# Designing a minibinder against Pseudomonas CdiI

Target, CdiI: MKIRRSIEKRMKDLEGSGRGCFYEREEEGQILFSTHLEEGRLDIYINGFAFGVEGRMRKLLFSEVVRIVSHLSIEMFSSAGDQGDLDFYVPLDVECESLNVTLSVPFLAYSNIMNILLGLREDWIKRDYSDG

Starting binder: SDELIEIVKRLIDFLEENRGEDDKIVDAVIKYLKAVLESDDPEDKFFDVVQVLRAALFLRDYISEEIAEGIGEYIDELEEALQ

A model of the two together, with the target as the first chain:
Amino acid sequence: MKIRRSIEKRMKDLEGSGRGCFYEREEEGQILFSTHLEEGRLDIYINGFAFGVEGRMRKLLFSEVVRIVSHLSIEMFSSAGDQGDLDFYVPLDVECESLNVTLSVPFLAYSNIMNILLGLREDWIKRDYSDG
Amino acid sequence: SDELIEIVKRLIDFLEENRGEDDKIVDAVIKYLKAVLESDDPEDKFFDVVQVLRAALFLRDYISEEIAEGIGEYIDELEEALQ
Repeated sequence: MKIRRSIEKRMKDLEGSGRGCFYEREEEGQILFSTHLEEGRLDIYINGFAFGVEGRMRKLLFSEVVRIVSHLSIEMFSSAGDQGDLDFYVPLDVECESLNVTLSVPFLAYSNIMNILLGLREDWIKRDYSDG
Repeated sequence: SDELIEIVKRLIDFLEENRGEDDKIVDAVIKYLKAVLESDDPEDKFFDVVQVLRAALFLRDYISEEIAEGIGEYIDELEEALQ
């Protein structure tokens, strides 16, 4: 199964900036992309993601996700530019039926990580309907 | 690398020519791009430049359509040059 080119490009962009590793693996049990969070790491799969510190990773499937919510604001962006410091973290909320999760994502990876998760979820869910 | 530097210089000119009054996002982008060009090793920062531009587009409801479209075109140009 092939990842959409726009998603692959975002993973490669992050890898080029030193903000992740793209493994180019499309099997369900294999890490496709890995990046760090403020505490721990984020491992992205074709069908979900795992996050946390080594020995305490939690995995969520895209089928369990209701929505993914951005908290990037004008104030954060403007303040960072004024001080010239782009090394800060922005919350990314993942809402599931039974729980909510907050990923603390580096600003310089935020837009790409958000769009990677959204795009992979969209493509995974559509695949189920198409087979149906 | 000289291609990437020229692209960023043109982007700065574009943003400065088209920015509106009190445009906080555009001002922050311009300041960052100038800092990249003034750094000791700007070539290490061009992937980060793309990330900053994508973050600005994530907030595109707060910038003009002309600027948002231009930023998108410059992202494409930068990514092509980074291949």

All structures and effects of swaps described here are computed predictions, not measurements.

## Mutant 1

Problem: What do the binder swaps Y32->L (helix 2) and V52->I (helix 3) do?

Solution: Predicted binding improves, making this the incumbent. L32 keeps tyrosine's contact with target L86 and adds G81 and G84, while I52 shifts from target F77 to L86. The aliphatic pair may fit this patch more snugly, though neither swap is isolated.

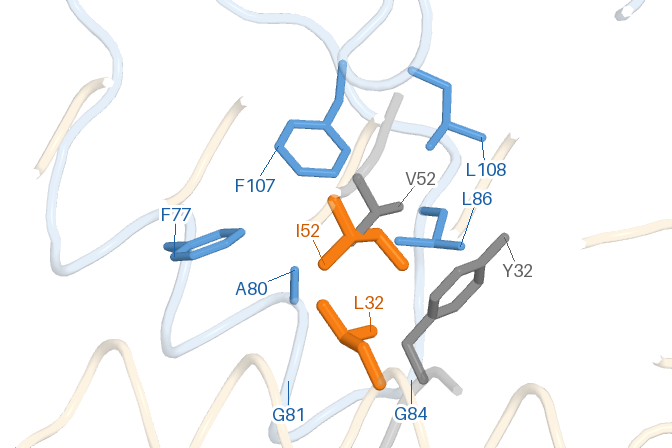
Y32->L and V52->I (old side chains gray, new orange) beside target F77, G81, G84 and L86 (blue). Only one of the repeated predictions is pictured each time, with dashes for its possible hydrogen bonds; the text counts only contacts that most of the models share.

## Mutant 2

Problem: How does the incumbent respond to L32->V with A56->I in helix 3?

Solution: Predicted binding is greatly reduced. L32 lay against target G81, G84 and L86, and A56 against target F77. The mutant cannot be placed reliably, so no new contacts explain the loss.

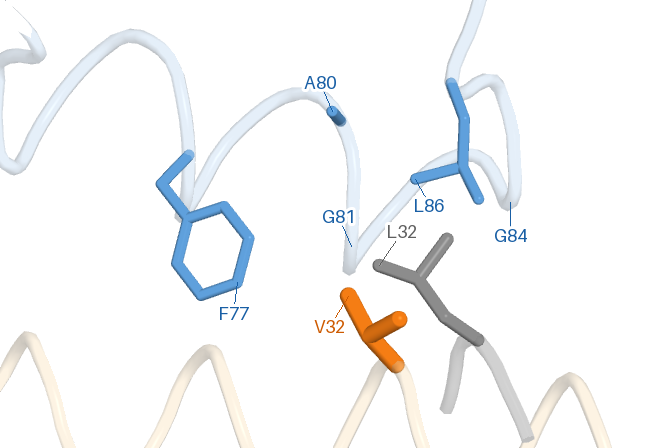
L32->V with target G81, G84 and L86.

## Mutant 3

Problem: What follows from D48->S and Q51->R in helix 3?

Solution: The pair reduces predicted binding. S48 loses aspartate's salt bridge to target R19. R51 trades a hydrogen bond to target N112 for others to D13's backbone and S17, but brings positive charge near R19. Both swaps plausibly suit that arginine poorly.

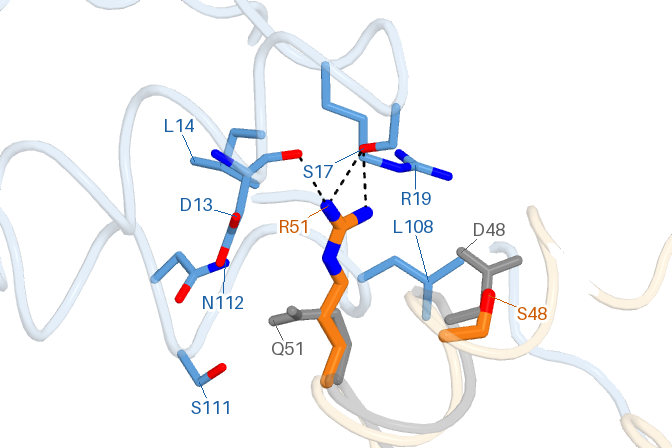
Q51->R and D48->S with target D13, S17, R19 and N112.

## Mutant 4

Problem: What does A28->D do in helix 2?

Solution: Predicted binding is reduced. D28 keeps alanine's contact with target F77 and hydrogen-bonds to S78, but approaches the target's acidic D82. Repulsion may contribute, as may packing lost by binder K24, K31 and D48.

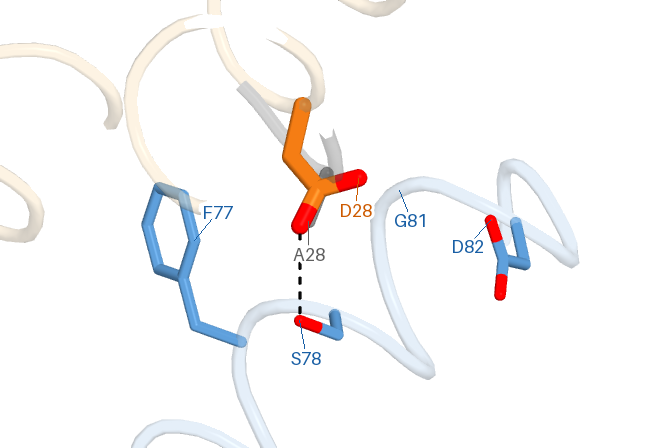
A28->D with target F77, S78 and D82.

## Mutant 5

Problem: How do K31->S in helix 2 and D48->L fare?

Solution: They sharply reduce predicted binding, leaving no trustworthy model of the complex. Binder K31 and D48 formed salt bridges with target D82 and R19, respectively. Neither replacement carries a charge, which is a likely cause.

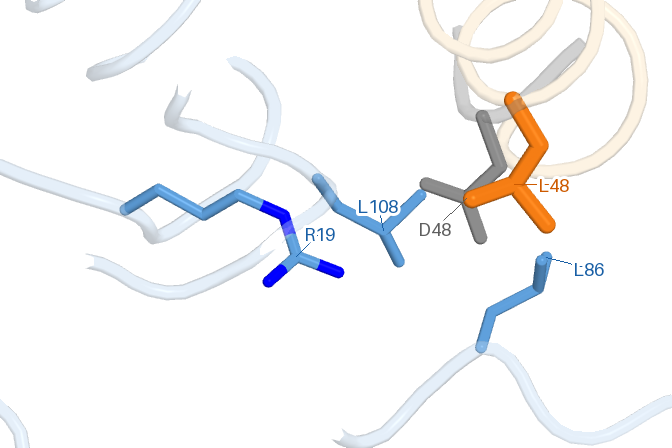
D48->L with target R19, L86 and L108.

## Mutant 6

Problem: What happens with E79->I in helix 4?

Solution: Predicted binding is essentially unchanged. E79 pairs with target K9 but sits near the acidic D13, whereas isoleucine only grazes both. Removing an attraction and a repulsion together may cancel out. The incumbent keeps E79.

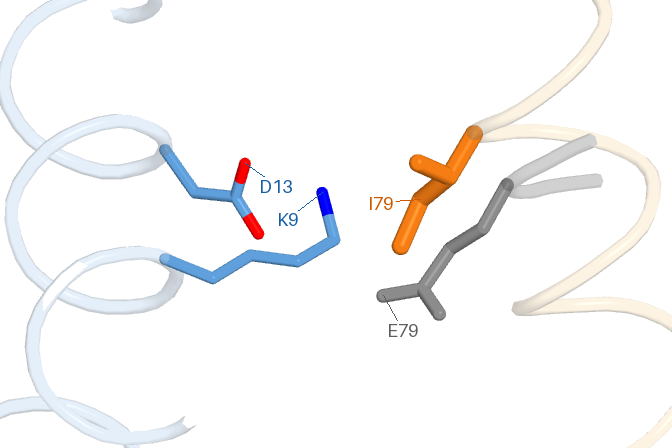
E79->I with target K9 and D13.

## Mutant 7

Problem: What comes of the binder swaps D13->K (helix 1) and F47->R (helix 3)?

Solution: Predicted binding is improved, and both join the incumbent. R47 rests against target S17, which phenylalanine only brushed. Binder position 13 makes no lasting target contact either way. The extra packing or the added positive charge could be responsible.

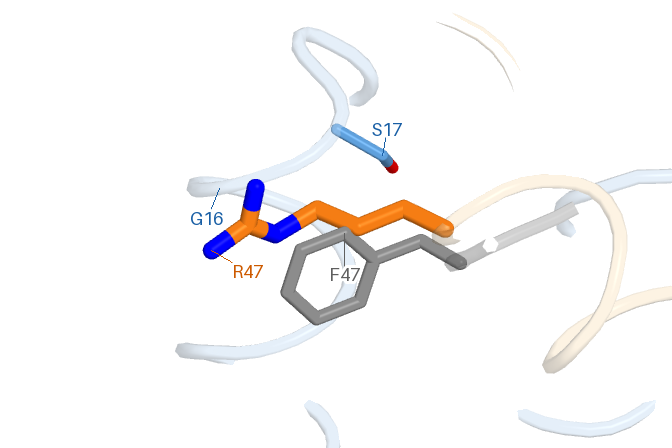
F47->R with target G16 and S17.

## Mutant 8

Problem: How does helix 3 take I52->M and A55->Y?

Solution: A large reduction in predicted binding follows. M52 reaches beyond target L86 to F77 and F107. Where A55 touched target F77 and F107, tyrosine hydrogen-bonds to the backbone of F107, L108, Y110 and S111. However, binder R54 loses its bonds to target D13 and S111, suggesting that the bulk disturbs the helix's seating.

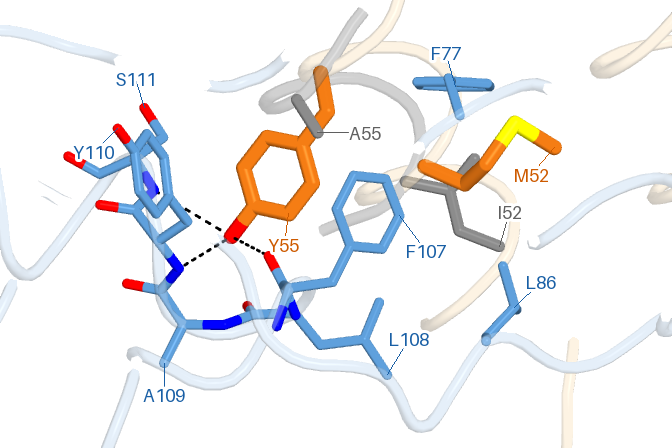
A55->Y and I52->M with target F77, L86, F107 and S111.

## Mutant 9

Problem: What do A28->I and the helix 3 swaps R54->S and L59->W do together?

Solution: Predicted binding is much reduced. I28 adds contact with target S78, and W59 with target S73 and I74, but S54 abandons target D13 and S111. Binder I25, A56 and F58 also lose packing, perhaps displaced by the larger side chains.

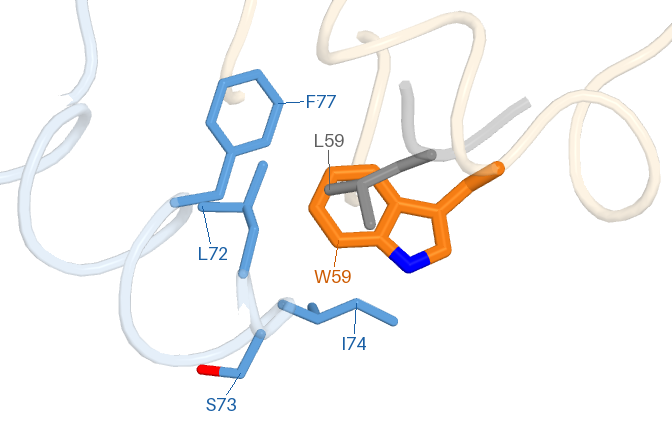
L59->W with target L72, S73, I74 and F77.

## Mutant 10

Problem: What about R54->E, L59->K and E79->L?

Solution: Predicted binding stays about level, and the incumbent stands. E54 turns repulsion from target R10 into a salt bridge. Meanwhile, K59 loses leucine's contact with target F77, and L79 gives up the bridge to target K9. Gains and losses may balance.

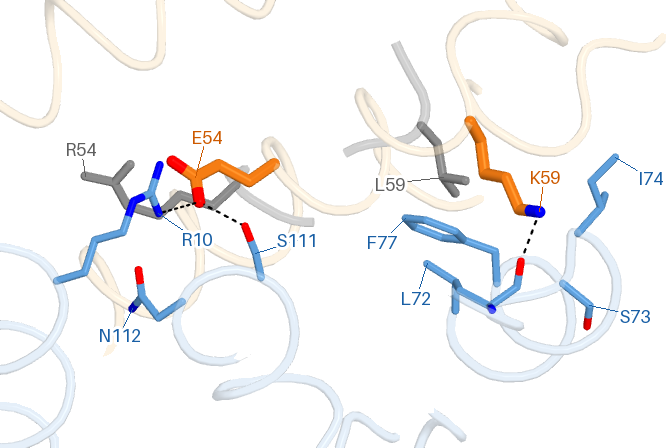
R54->E and L59->K with target R10, L72, F77 and S111.

## Mutant 11

Problem: What does L32->F do alone?

Solution: It reduces predicted binding steeply. Phenylalanine retains target G81 and L86 and adds F77 and A80, while binder R54 loses its hydrogen bond to target S111. A rigid ring may fit here less well than leucine, despite touching more.

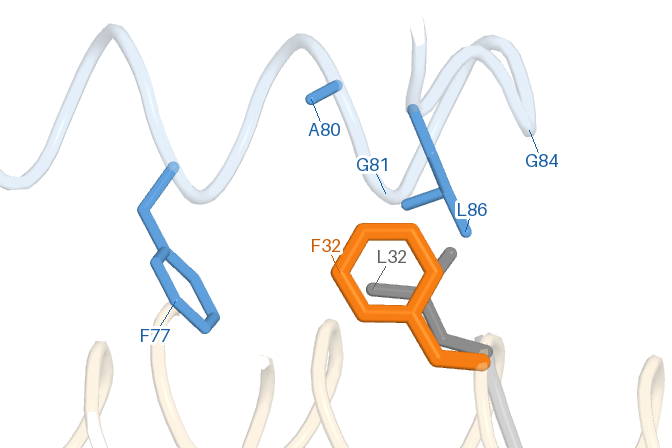
L32->F with target F77, A80, G81 and L86.

## Mutant 12

Problem: How does Q51->D compare with the incumbent?

Solution: Predicted binding is about the same, so the swap is set aside. Aspartate preserves glutamine's contacts with target L108 and N112 and adds a salt bridge to R19. Losing binder R54's hydrogen bond to target S111 may offset that.

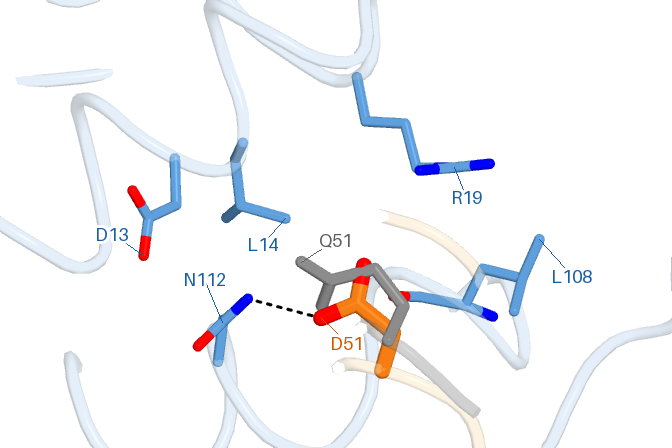
Q51->D with target R19, L108 and N112.

## Mutant 13

Problem: What if Q51->D accompanies A28->G and V29->I in helix 2?

Solution: The combination improves predicted binding and becomes the incumbent. G28 eases away from target F77, while I29 maintains valine's contact with it. D51 holds target L108 and N112, and binder R47 gains a salt bridge to target D13. Since Q51->D alone was neutral, the helix 2 swaps probably contribute.

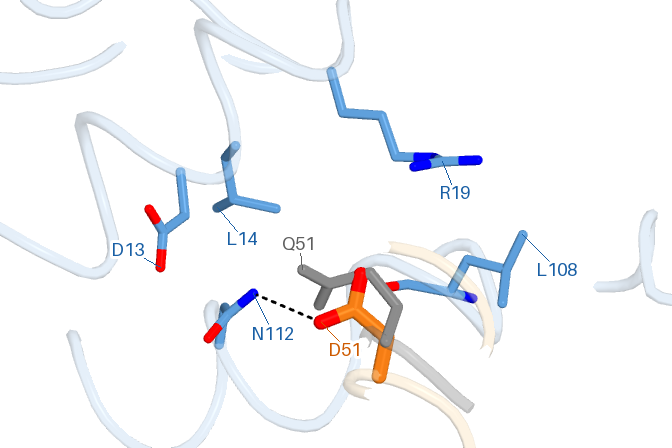
Q51->D with target D13, R19, L108 and N112.

## Mutant 14

Problem: What results from R54->Y and Y62->F in helix 3?

Solution: Predicted binding hardly moves, and neither swap is kept. Y54 removes a positive charge near target R10 and hydrogen-bonds to K9 and S111. F62 meets target I74 as tyrosine did, suggesting that the hydroxyl is dispensable.

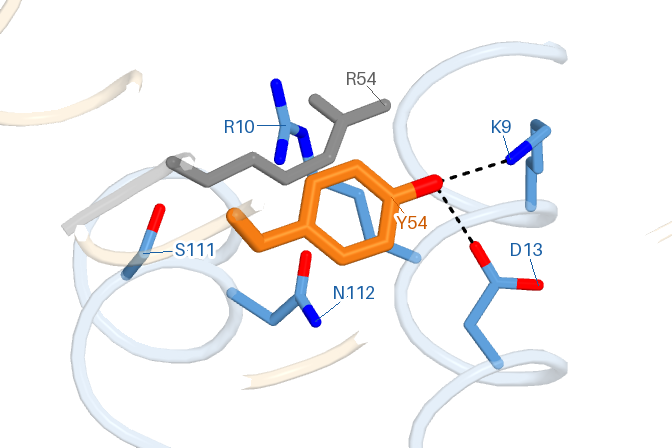
R54->Y with target K9, R10 and S111.

## Mutant 15

Problem: How do I25->Y in helix 2 and D48->L perform?

Solution: Predicted binding is strongly reduced. Y25 still touches target I74 and F77, and L48 still touches target L108, but the salt bridge to R19 disappears. Binder K24, I29 and A55 also lose packing. Either the missing charge or the larger ring could be responsible.

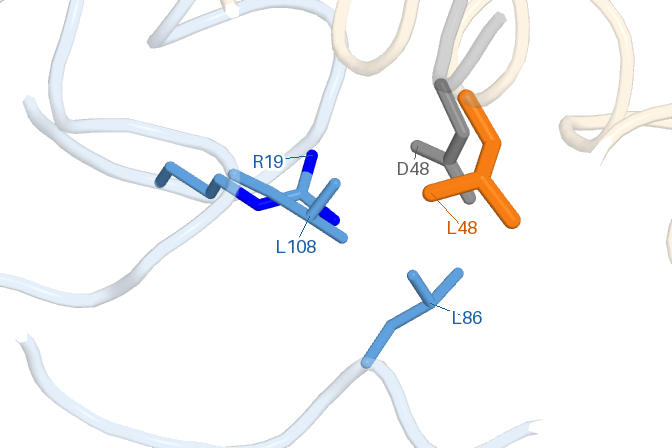
D48->L with target R19, L86 and L108.

## Mutant 16

Problem: What does R54->D do alone?

Solution: Reversing the charge improves predicted binding, and the incumbent takes D54. Arginine sat near target R10, a like charge. Aspartate forms a salt bridge with it and nestles against target S111 with a hydrogen bond. Charge complementarity is a likely explanation.

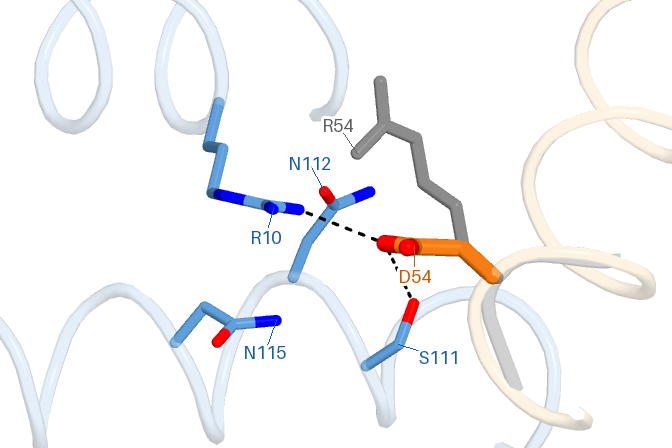
R54->D with target R10 and S111.

## Mutant 17

Problem: What is the effect of L59->V with E79->Y?

Solution: Predicted binding is greatly reduced. The shorter V59 keeps target L72 and F77 but loses S73, and Y79 replaces the salt bridge to target K9 with simple packing. Because E79->I was tolerated, the valine or tyrosine's bulk seems a likelier cause than the lost bridge.

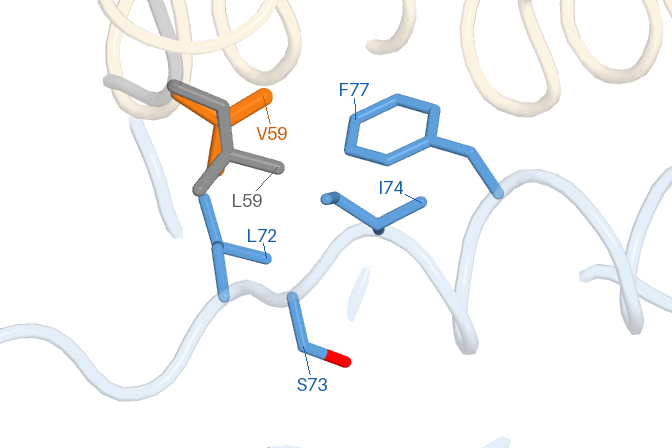
L59->V with target L72, S73 and F77.

## What CdiI wants from a binder

Mutant 16 is the best design, with predicted binding greatly improved over the start. It carries D13->K, A28->G, V29->I, Y32->L, F47->R, Q51->D, V52->I and R54->D.

Final binder: SDELIEIVKRLIKFLEENRGEDDKIVDGIIKLLKAVLESDDPEDKFRDVVDILDAALFLRDYISEEIAEGIGEYIDELEEALQ

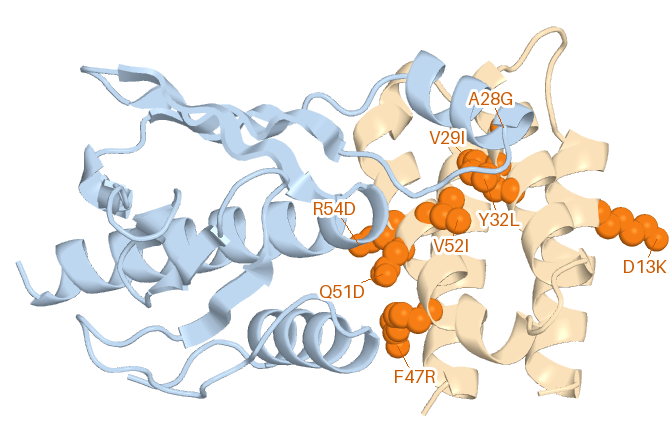
The final complex, with the target pale blue, the binder pale orange and side chains that differ from the start as orange spheres.

The predictions favor a closely fitted hydrophobic face on binder helices 2 and 3. Aliphatic I25 and L59 and aromatic F58 and Y62 cover target L72, I74, F77 and M114, while L32 and I52 meet target L86. Small residues are favored at binder positions 28, 55 and 56, near target F77 and F107.

Around this face, they favor complementary charges: acidic D48 and D54 opposite target R19 and R10, and basic K31 and R47 opposite target D82 and D13. Binder position 51 accepts glutamine or aspartate as a hydrogen-bond partner for target N112.

They disfavor aspartate at binder position 28 and phenylalanine at 32. Less certainly, because the swaps came in combinations, they also disfavor removing D48's charge, placing arginine at 51, enlarging 25, 55 or 56, and replacing L59 with valine or tryptophan.